Substitutions in a minibinder against a serine/threonine protein phosphatase

Our target is a serine/threonine protein phosphatase, or possibly one domain of it: MPPESWIEHRRPGDRERLGWIRPDGDGFVAHDALGREATGTVDWLTAEEALEERGLHWLADLYQLDLPDGTRERVRIVEVTPERVVVKVDDFGAVDVVTASYVLPFPAPDTLRPFEGDASTFEGGLLPA

We start from this 63-residue minibinder: SYIEELIRRYEMLMARYYALKAGWLKAKAAKGLMSKKEYEELDRFYKREVGETMHAVIEVLAQ

Predicted structure:
């Protein structure tokens, strides 16, 4: 659960939670929908604007998850709550195939990062060329 | 109540700030409706006032 000093910031139109803003000295830090720092220490308006500009579309991107054994999984985020982040190994559109899921803490750990390969080709996926 | 007054002040400040930004975009397009210096002074004012208001809100909520 986020600390009580973290104020939720929601998009005015649809009230979707974009993240949180917390005090930091005489300024504030924005935390994105995964609870990770989105800004350094800035004024309140800059923190709000950073979250508004980022939106939520990025949650649908591909990610990579570093596992304790040193391997990486190509994953998609399937659930984000203030209690946990759930990711599922990408099924490449094979919706009838069950792939592994991982439950991560909130805020999401640094082991979860944007996928840097080519999401549309076998060369960027798990399959060899 | 005090928290309700702070929230109303925040909402008023935000409304005025976004009106300032919209006016600045029009001033840039129309040339000369608002100087860059005037915009920057008001932008700093609202950023300070909103920040002070939100620090007060957070202080009340921590009680």
């Amino acid at each position: 659960m986020p600390p009580e000093s973290w104020i939720e910031h929601r998009r005015p139109g649809d009230r979707e939670r974009l993240g949180w803003i917390r005090p930091d000295g005489d300024g504030f830090v924005a935390h994105d929908a995964l609870g990770r720092e989105a800004t350094g220490t800035v004024d309140w308006l800059t923190a709000e604007e950073a979250l508004e500009e980022r939106g939520l579309h990025w949650l649908a991107d591909l990610y990579q998850l570093d596992l304790p054994d040193g391997t990486r999984e190509r994953v998609r985020i399937v659930e984000v709550t203030p209690e946990r982040v759930v990711v599922k190994v990408d099924d490449f559109g094979a919706v009838d195939v069950v792939t592994a899921s991982y439950v991560l803490p909130f805020p999401a750990p640094d082991t979860l990062r944007p996928f840097e390969g080519d999401a549309s080709t076998f060369e960027g996926g798990l399959l060899p060329a | 109540s005090y928290i309700e007054e702070l929230i109303r002040r925040y909402e008023m400040l935000m409304a005025r700030y976004y009106a300032l930004k919209a006016g600045w975009l029009k001033a840039k397009a129309a040339k000369g409706l608002m100087s860059k210096k005037e915009y920057e002074e008001l932008d700093r004012f609202y950023k300070r006032e909103v920040g002070e208001t939100m620090h007060a809100v957070i202080e009340v909520l921590a009680q």

The site on the target includes a helix carrying W44, L45 and the acidic E48, E49 and E52. Nearby are the strand residues I7, P23 and F28 and the loop residues D26 and D43. The binder approaches with two helices.

All the structures and effects here are computational predictions, not measurements. Each candidate is compared with the working design, the best so far, and its substitutions are kept only if it improves on that design.

We begin with K21Y+H55K+I58Y. Binder K21 forms a salt bridge with target E49, H55 rests on target D26 and F28 and hydrogen-bonds to the D26 backbone, and I58 lies against target S5, I7 and P23. Predicted affinity decreases sharply. No reliable binding arrangement emerges, and we cannot single out a culprit.

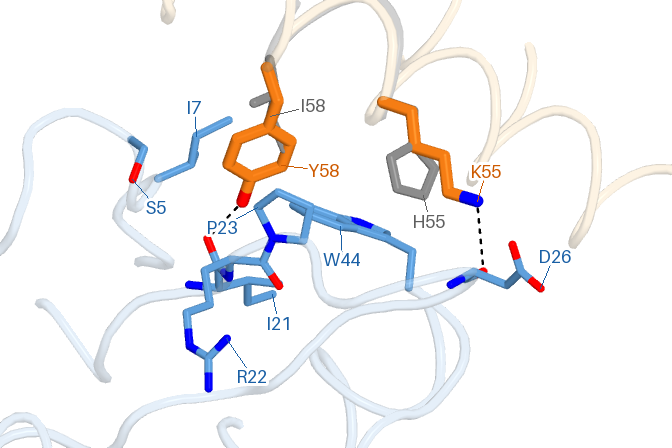
Binder substitutions I58Y and H55K near target I7, P23 and D26, with old side chains gray, new ones orange and target residues blue. Dashes in these pictures mark polar contacts in a single prediction; some don't hold up in repeat predictions, and the text doesn't count them.

Next is Y17K, in the first helix, where the tyrosine leans on target L45 and hydrogen-bonds to target E49. This is predicted to impair binding. The complex becomes uncertain, suggesting that a positive charge near the glutamates does not by itself make up for the ring.

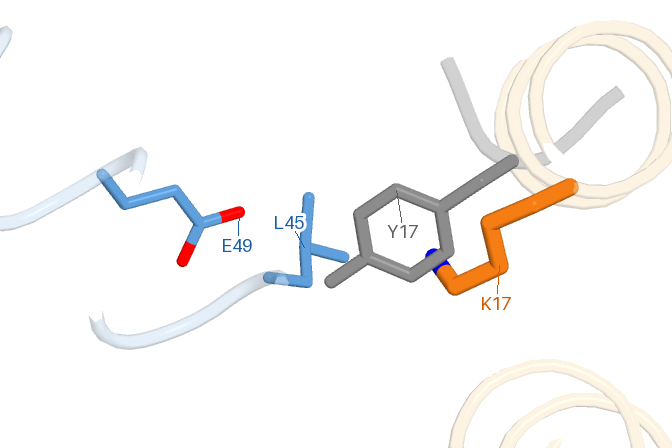
Y17K beside target L45 and E49.

V50A trims a second-helix valine that sits against target W44 and L45. The candidate is expected to be a much weaker binder, and its placement is unresolved. Alanine is probably too short to cover this hydrophobic patch.

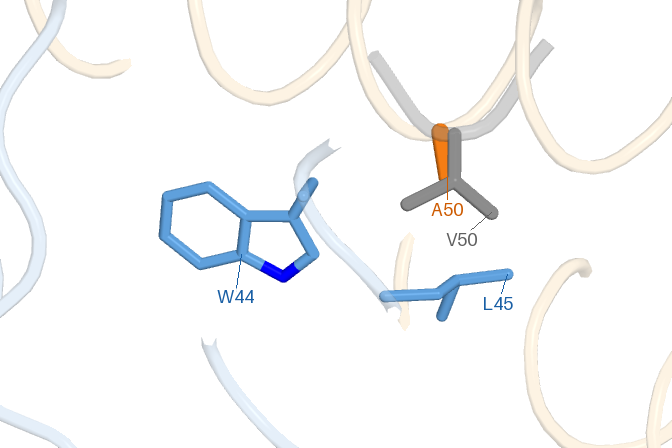
V50A beside target W44 and L45.

L61V shortens a leucine near the binder's end that only grazes target E4 and I7. The change is computed to be unfavorable, with no dependable model of the complex. Such light contacts hardly explain it, though valine does suit helices less well than leucine.

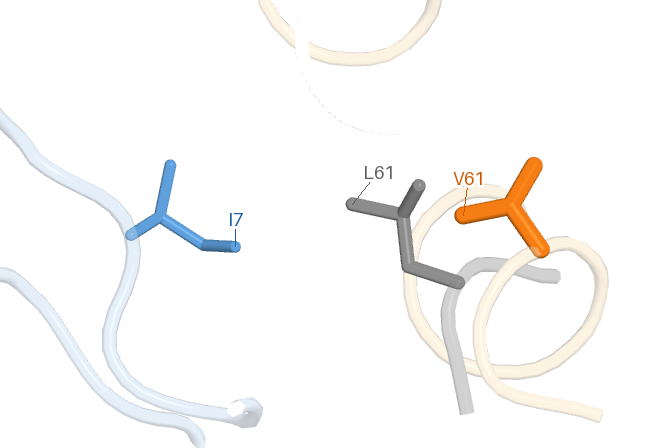
L61V beside target I7.

K21R exchanges the lysine paired with target E49 for another positive residue. Predicted affinity is essentially unchanged. Arginine keeps the salt bridge, while binder V50 loses touch with target L45. Either base seems able to serve here, and the lysine stays.

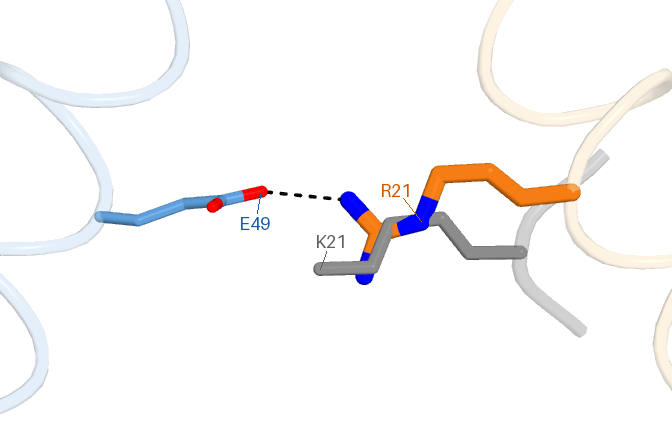
K21R beside target E49.

Now consider K47H+M54F+H55F, all in the second helix. K47 lies against target D43 and L45, M54 against target F28 and W44, and H55 against target D26 and F28. This is a far poorer predicted binder, without a trustworthy docking position. The new rings may fit badly, but their effects cannot be separated.

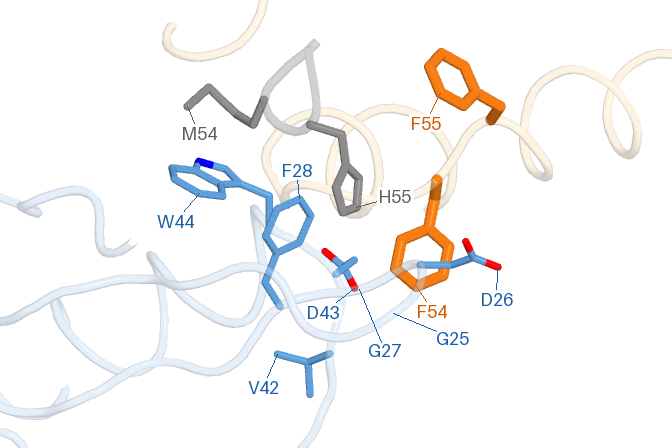
H55F and M54F laid onto the earlier design's pose, near target D26, F28 and W44.

I58L swaps the isoleucine touching target S5, I7 and P23 for its isomer. It is predicted to impair binding severely, and the binder finds no convincing position. Since both side chains are equally large and similarly hydrophobic, shape may matter in this arrangement.

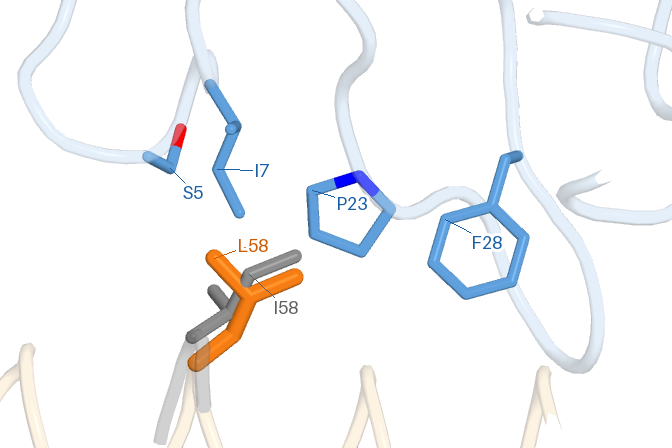
I58L among target S5, I7, P23 and F28.

With K47S, a serine replaces the lysine running along target D43 and L45. Predicted affinity decreases steeply, and the complex is poorly defined. Lysine offers a hydrocarbon stem for the leucine and a positive tip near the aspartate, and serine plausibly fails because it supplies neither.

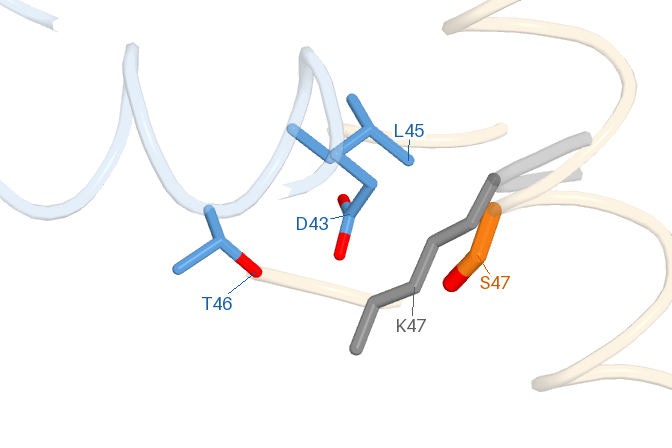
K47S laid onto the earlier design's pose, near target D43, L45 and T46.

A62Q lengthens an alanine at the end of the second helix that has no consistent contact with the target. This is predicted to improve binding. Glutamine reaches target S5, probably extending the edge of the interface, and A62Q enters the working design.

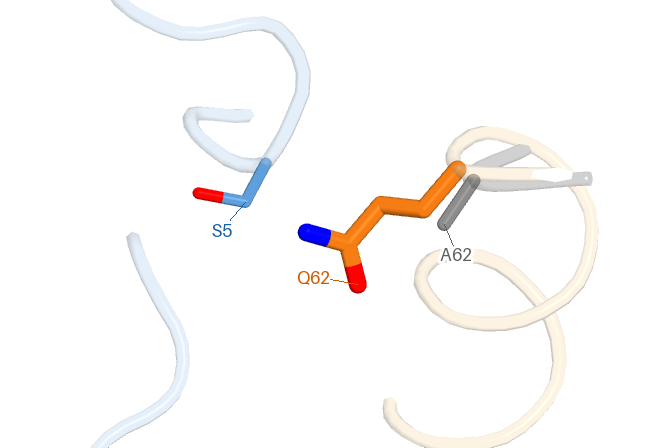
A62Q beside target S5.

G51N adds a side chain where a second-helix glycine just brushes target F28. The result is a poorer predicted binder. Yet asparagine hydrogen-bonds to the target backbone at D26 and W44 and touches target F28 and D43, while binder I58 trades target S5 for F28. These contacts do not explain the loss, although burying a polar amide can cost more than its hydrogen bonds repay.

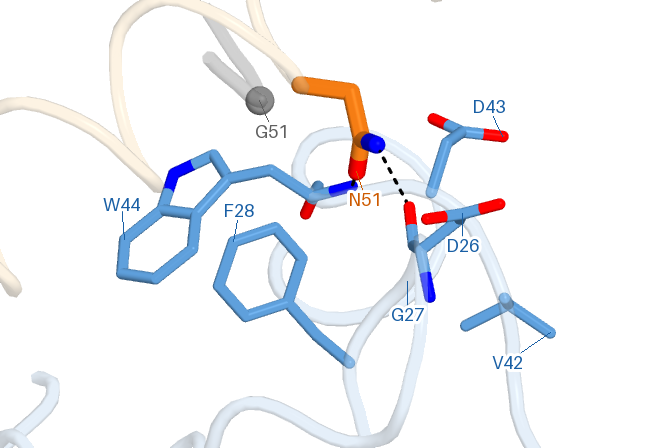
G51N near target D26, F28, D43 and W44.

We return to Y17K, now with Q62 present and the tyrosine resting on target L45. The substitution is computed to be strongly unfavorable. Again no credible complex appears, so lysine alone still seems an inadequate replacement.

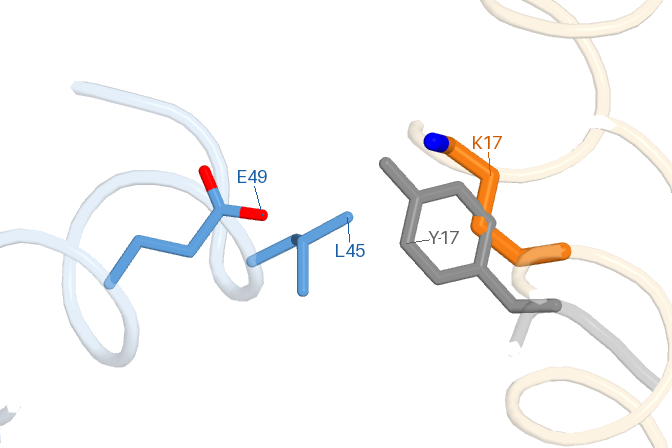
Y17K in the Q62 background, near target L45 and E49.

Y17K+K28R+E52A combines that same replacement of the ring on target L45 with changes at binder K28 and E52, neither of which holds a regular target contact. Predicted affinity decreases. K17 does lie on target L45, and R28 and A52 remain unengaged. Binder Y10 gains a hydrogen bond to target W44, but K47 comes away from target L45. Poorer coverage of that leucine may contribute, though no one substitution can be blamed.

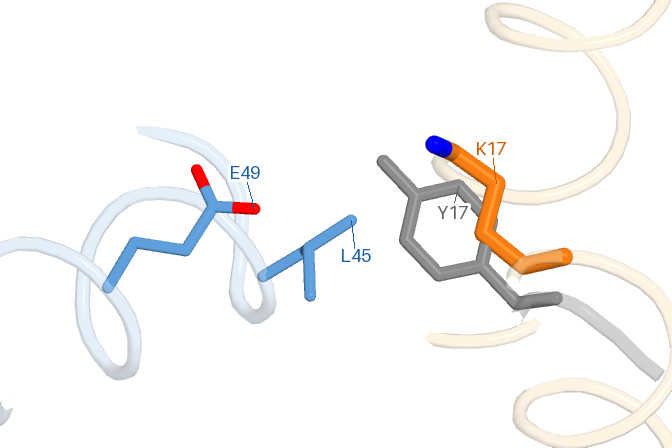
Y17K, from Y17K+K28R+E52A, beside target L45 and E49.

Another combination is Y17K+Y18E+S35D. Y17 rests on target L45, Y18 skims target E48, and S35, in the loop between the binder's helices, has no steady partner. This candidate is expected to be a much stronger binder, and all three substitutions join the working design.

The first helix now meets the target differently. K17 forms a salt bridge with target E48, while K21 lies on target L45 and gains salt bridges to target E48 and E52. Binder Y10 lets go of target W44 and E48, and M14 of target L45. Neither E18 nor D35 makes a lasting contact. The gain probably comes from a better match between the lysines and the acidic helix, but it belongs to the combination, since Y17K alone is predicted to impair binding.

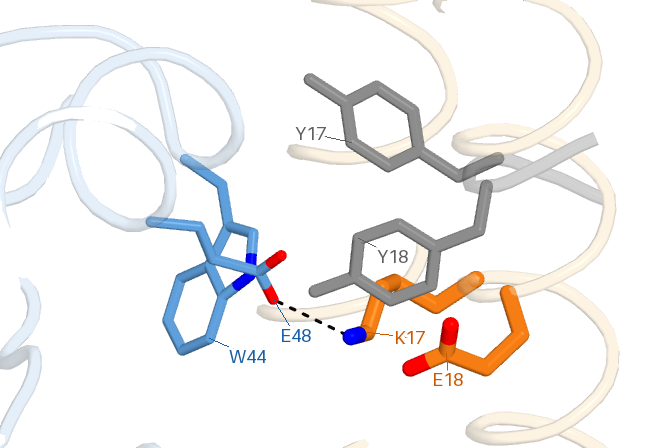
Y17K and Y18E near target W44 and E48, with the old binder laid onto the new pose.

I58N puts a polar residue in place of the isoleucine, which now touches target I7 and P23. Predicted affinity hardly moves, and I58 stays. Asparagine keeps target P23 but loses I7. Given the earlier result with leucine, this tolerance is surprising; perhaps the rearranged interface depends less on position 58.

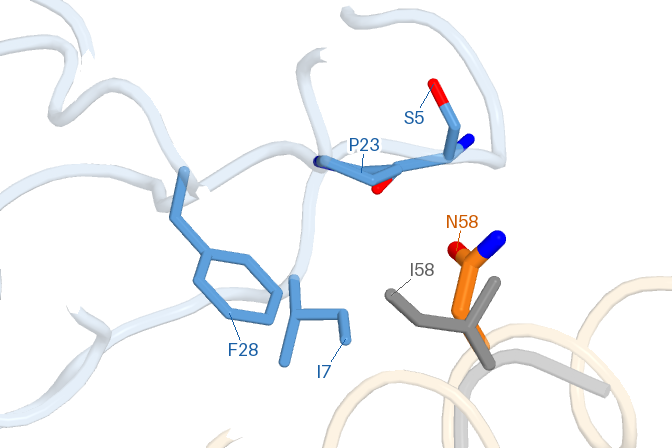
I58N among target S5, I7, P23 and F28.

G51F introduces a ring at the glycine that lightly touches target F28. The candidate is a much poorer predicted binder, with no settled position on the target. A rigid ring may be too bulky where the helix passes so close.

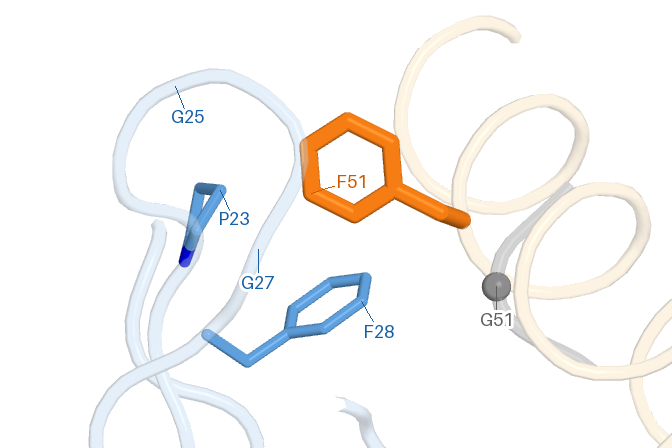
G51F laid onto the earlier design's pose, near target P23, G25, G27 and F28.

G51L places an aliphatic side chain at the same spot beside target F28. It is computed to be about neutral, so glycine remains. Leucine settles on target F28, but binder M54 and H55 lose that ring and I58 loses target P23. Binder K17 gains packing against target E48, while E18 comes close to that like charge. There appears to be room for leucine, with gains and losses cancelling.

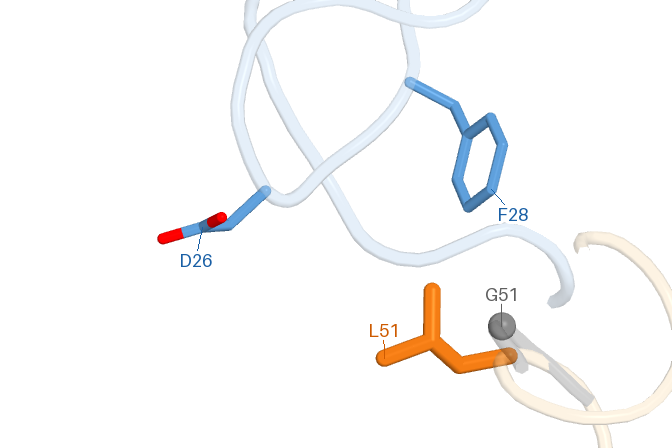
G51L beside target D26 and F28.

A27L+D35S+K37E alters the first helix, the loop and the second helix, at positions without persistent target contacts. Predicted affinity stays about level, and the set is not kept. The new residues do not engage the target either. Since this undoes S35D, the aspartate is probably not essential to the earlier gain, although the accompanying changes could mask an effect.

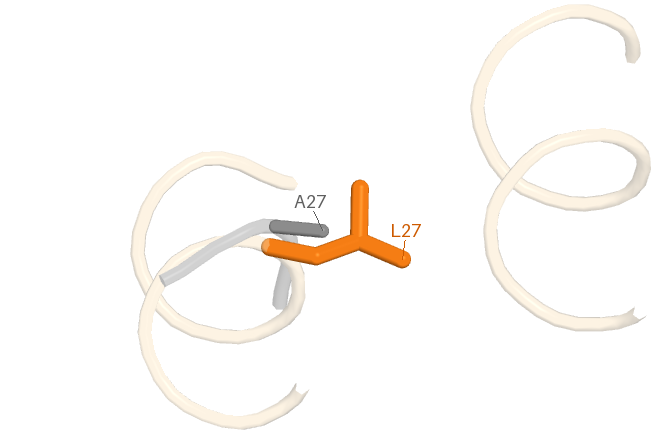
A27L, with no target residue close enough to be drawn.

H55T replaces the histidine lying against target F28 with a smaller residue. This is predicted to leave binding much the same, and histidine stays. Threonine scarcely reaches target F28, binder M54 loses that contact, and L61 loses target I7. The contacts alone do not explain why this costs so little.

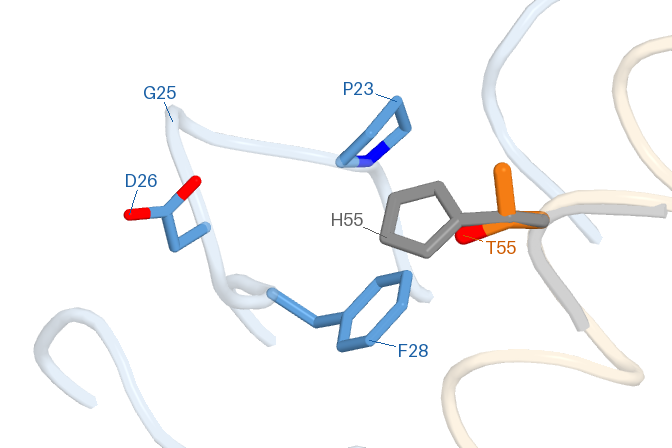
H55T near target P23, G25, D26 and F28.

The best design overall carries Y17K+Y18E+S35D+A62Q and is expected to be a much stronger binder than the starting one: SYIEELIRRYEMLMARKEALKAGWLKAKAAKGLMDKKEYEELDRFYKREVGETMHAVIEVLQQ

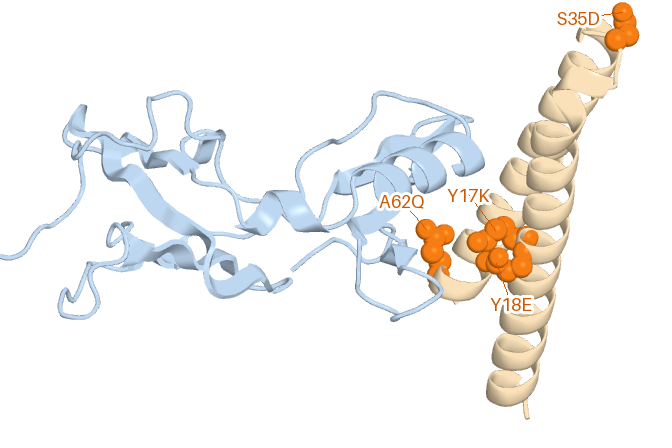
The whole final complex, with the target pale blue, the binder pale orange and side chains that differ from the start as orange spheres.

So what does this target want? In the confidently modelled final interface, the predictions favor positive side chains facing its acidic helix. Binder K17 pairs with target E48, K21 with target E48 and E52, and K28 with target E49, while W24 lies over target L45 and E49. Lysine at 17 is favored only in combination, as in Y17K+Y18E+S35D.

On the second helix, the predictions favor a long, positive residue at 47, where lysine touches target L45 and forms a salt bridge with target D43. They also favor hydrophobic cover, with V50 on target W44 and L45 and M54 on target F28 and W44, though M54 is never varied alone. H55 on target F28, I58 on target I7 and P23, and L61 on target I7 complete the surface. Glutamine is preferred to alanine at 62, although its contact with target S5 is not evident in the final model.

In the backgrounds tested, the predictions argue against serine at 47, alanine at 50, leucine at 58, valine at 61, and asparagine or phenylalanine at 51. Once the first helix has its new charge pairing, they tolerate leucine at 51, threonine at 55 or asparagine at 58, without rewarding any of them.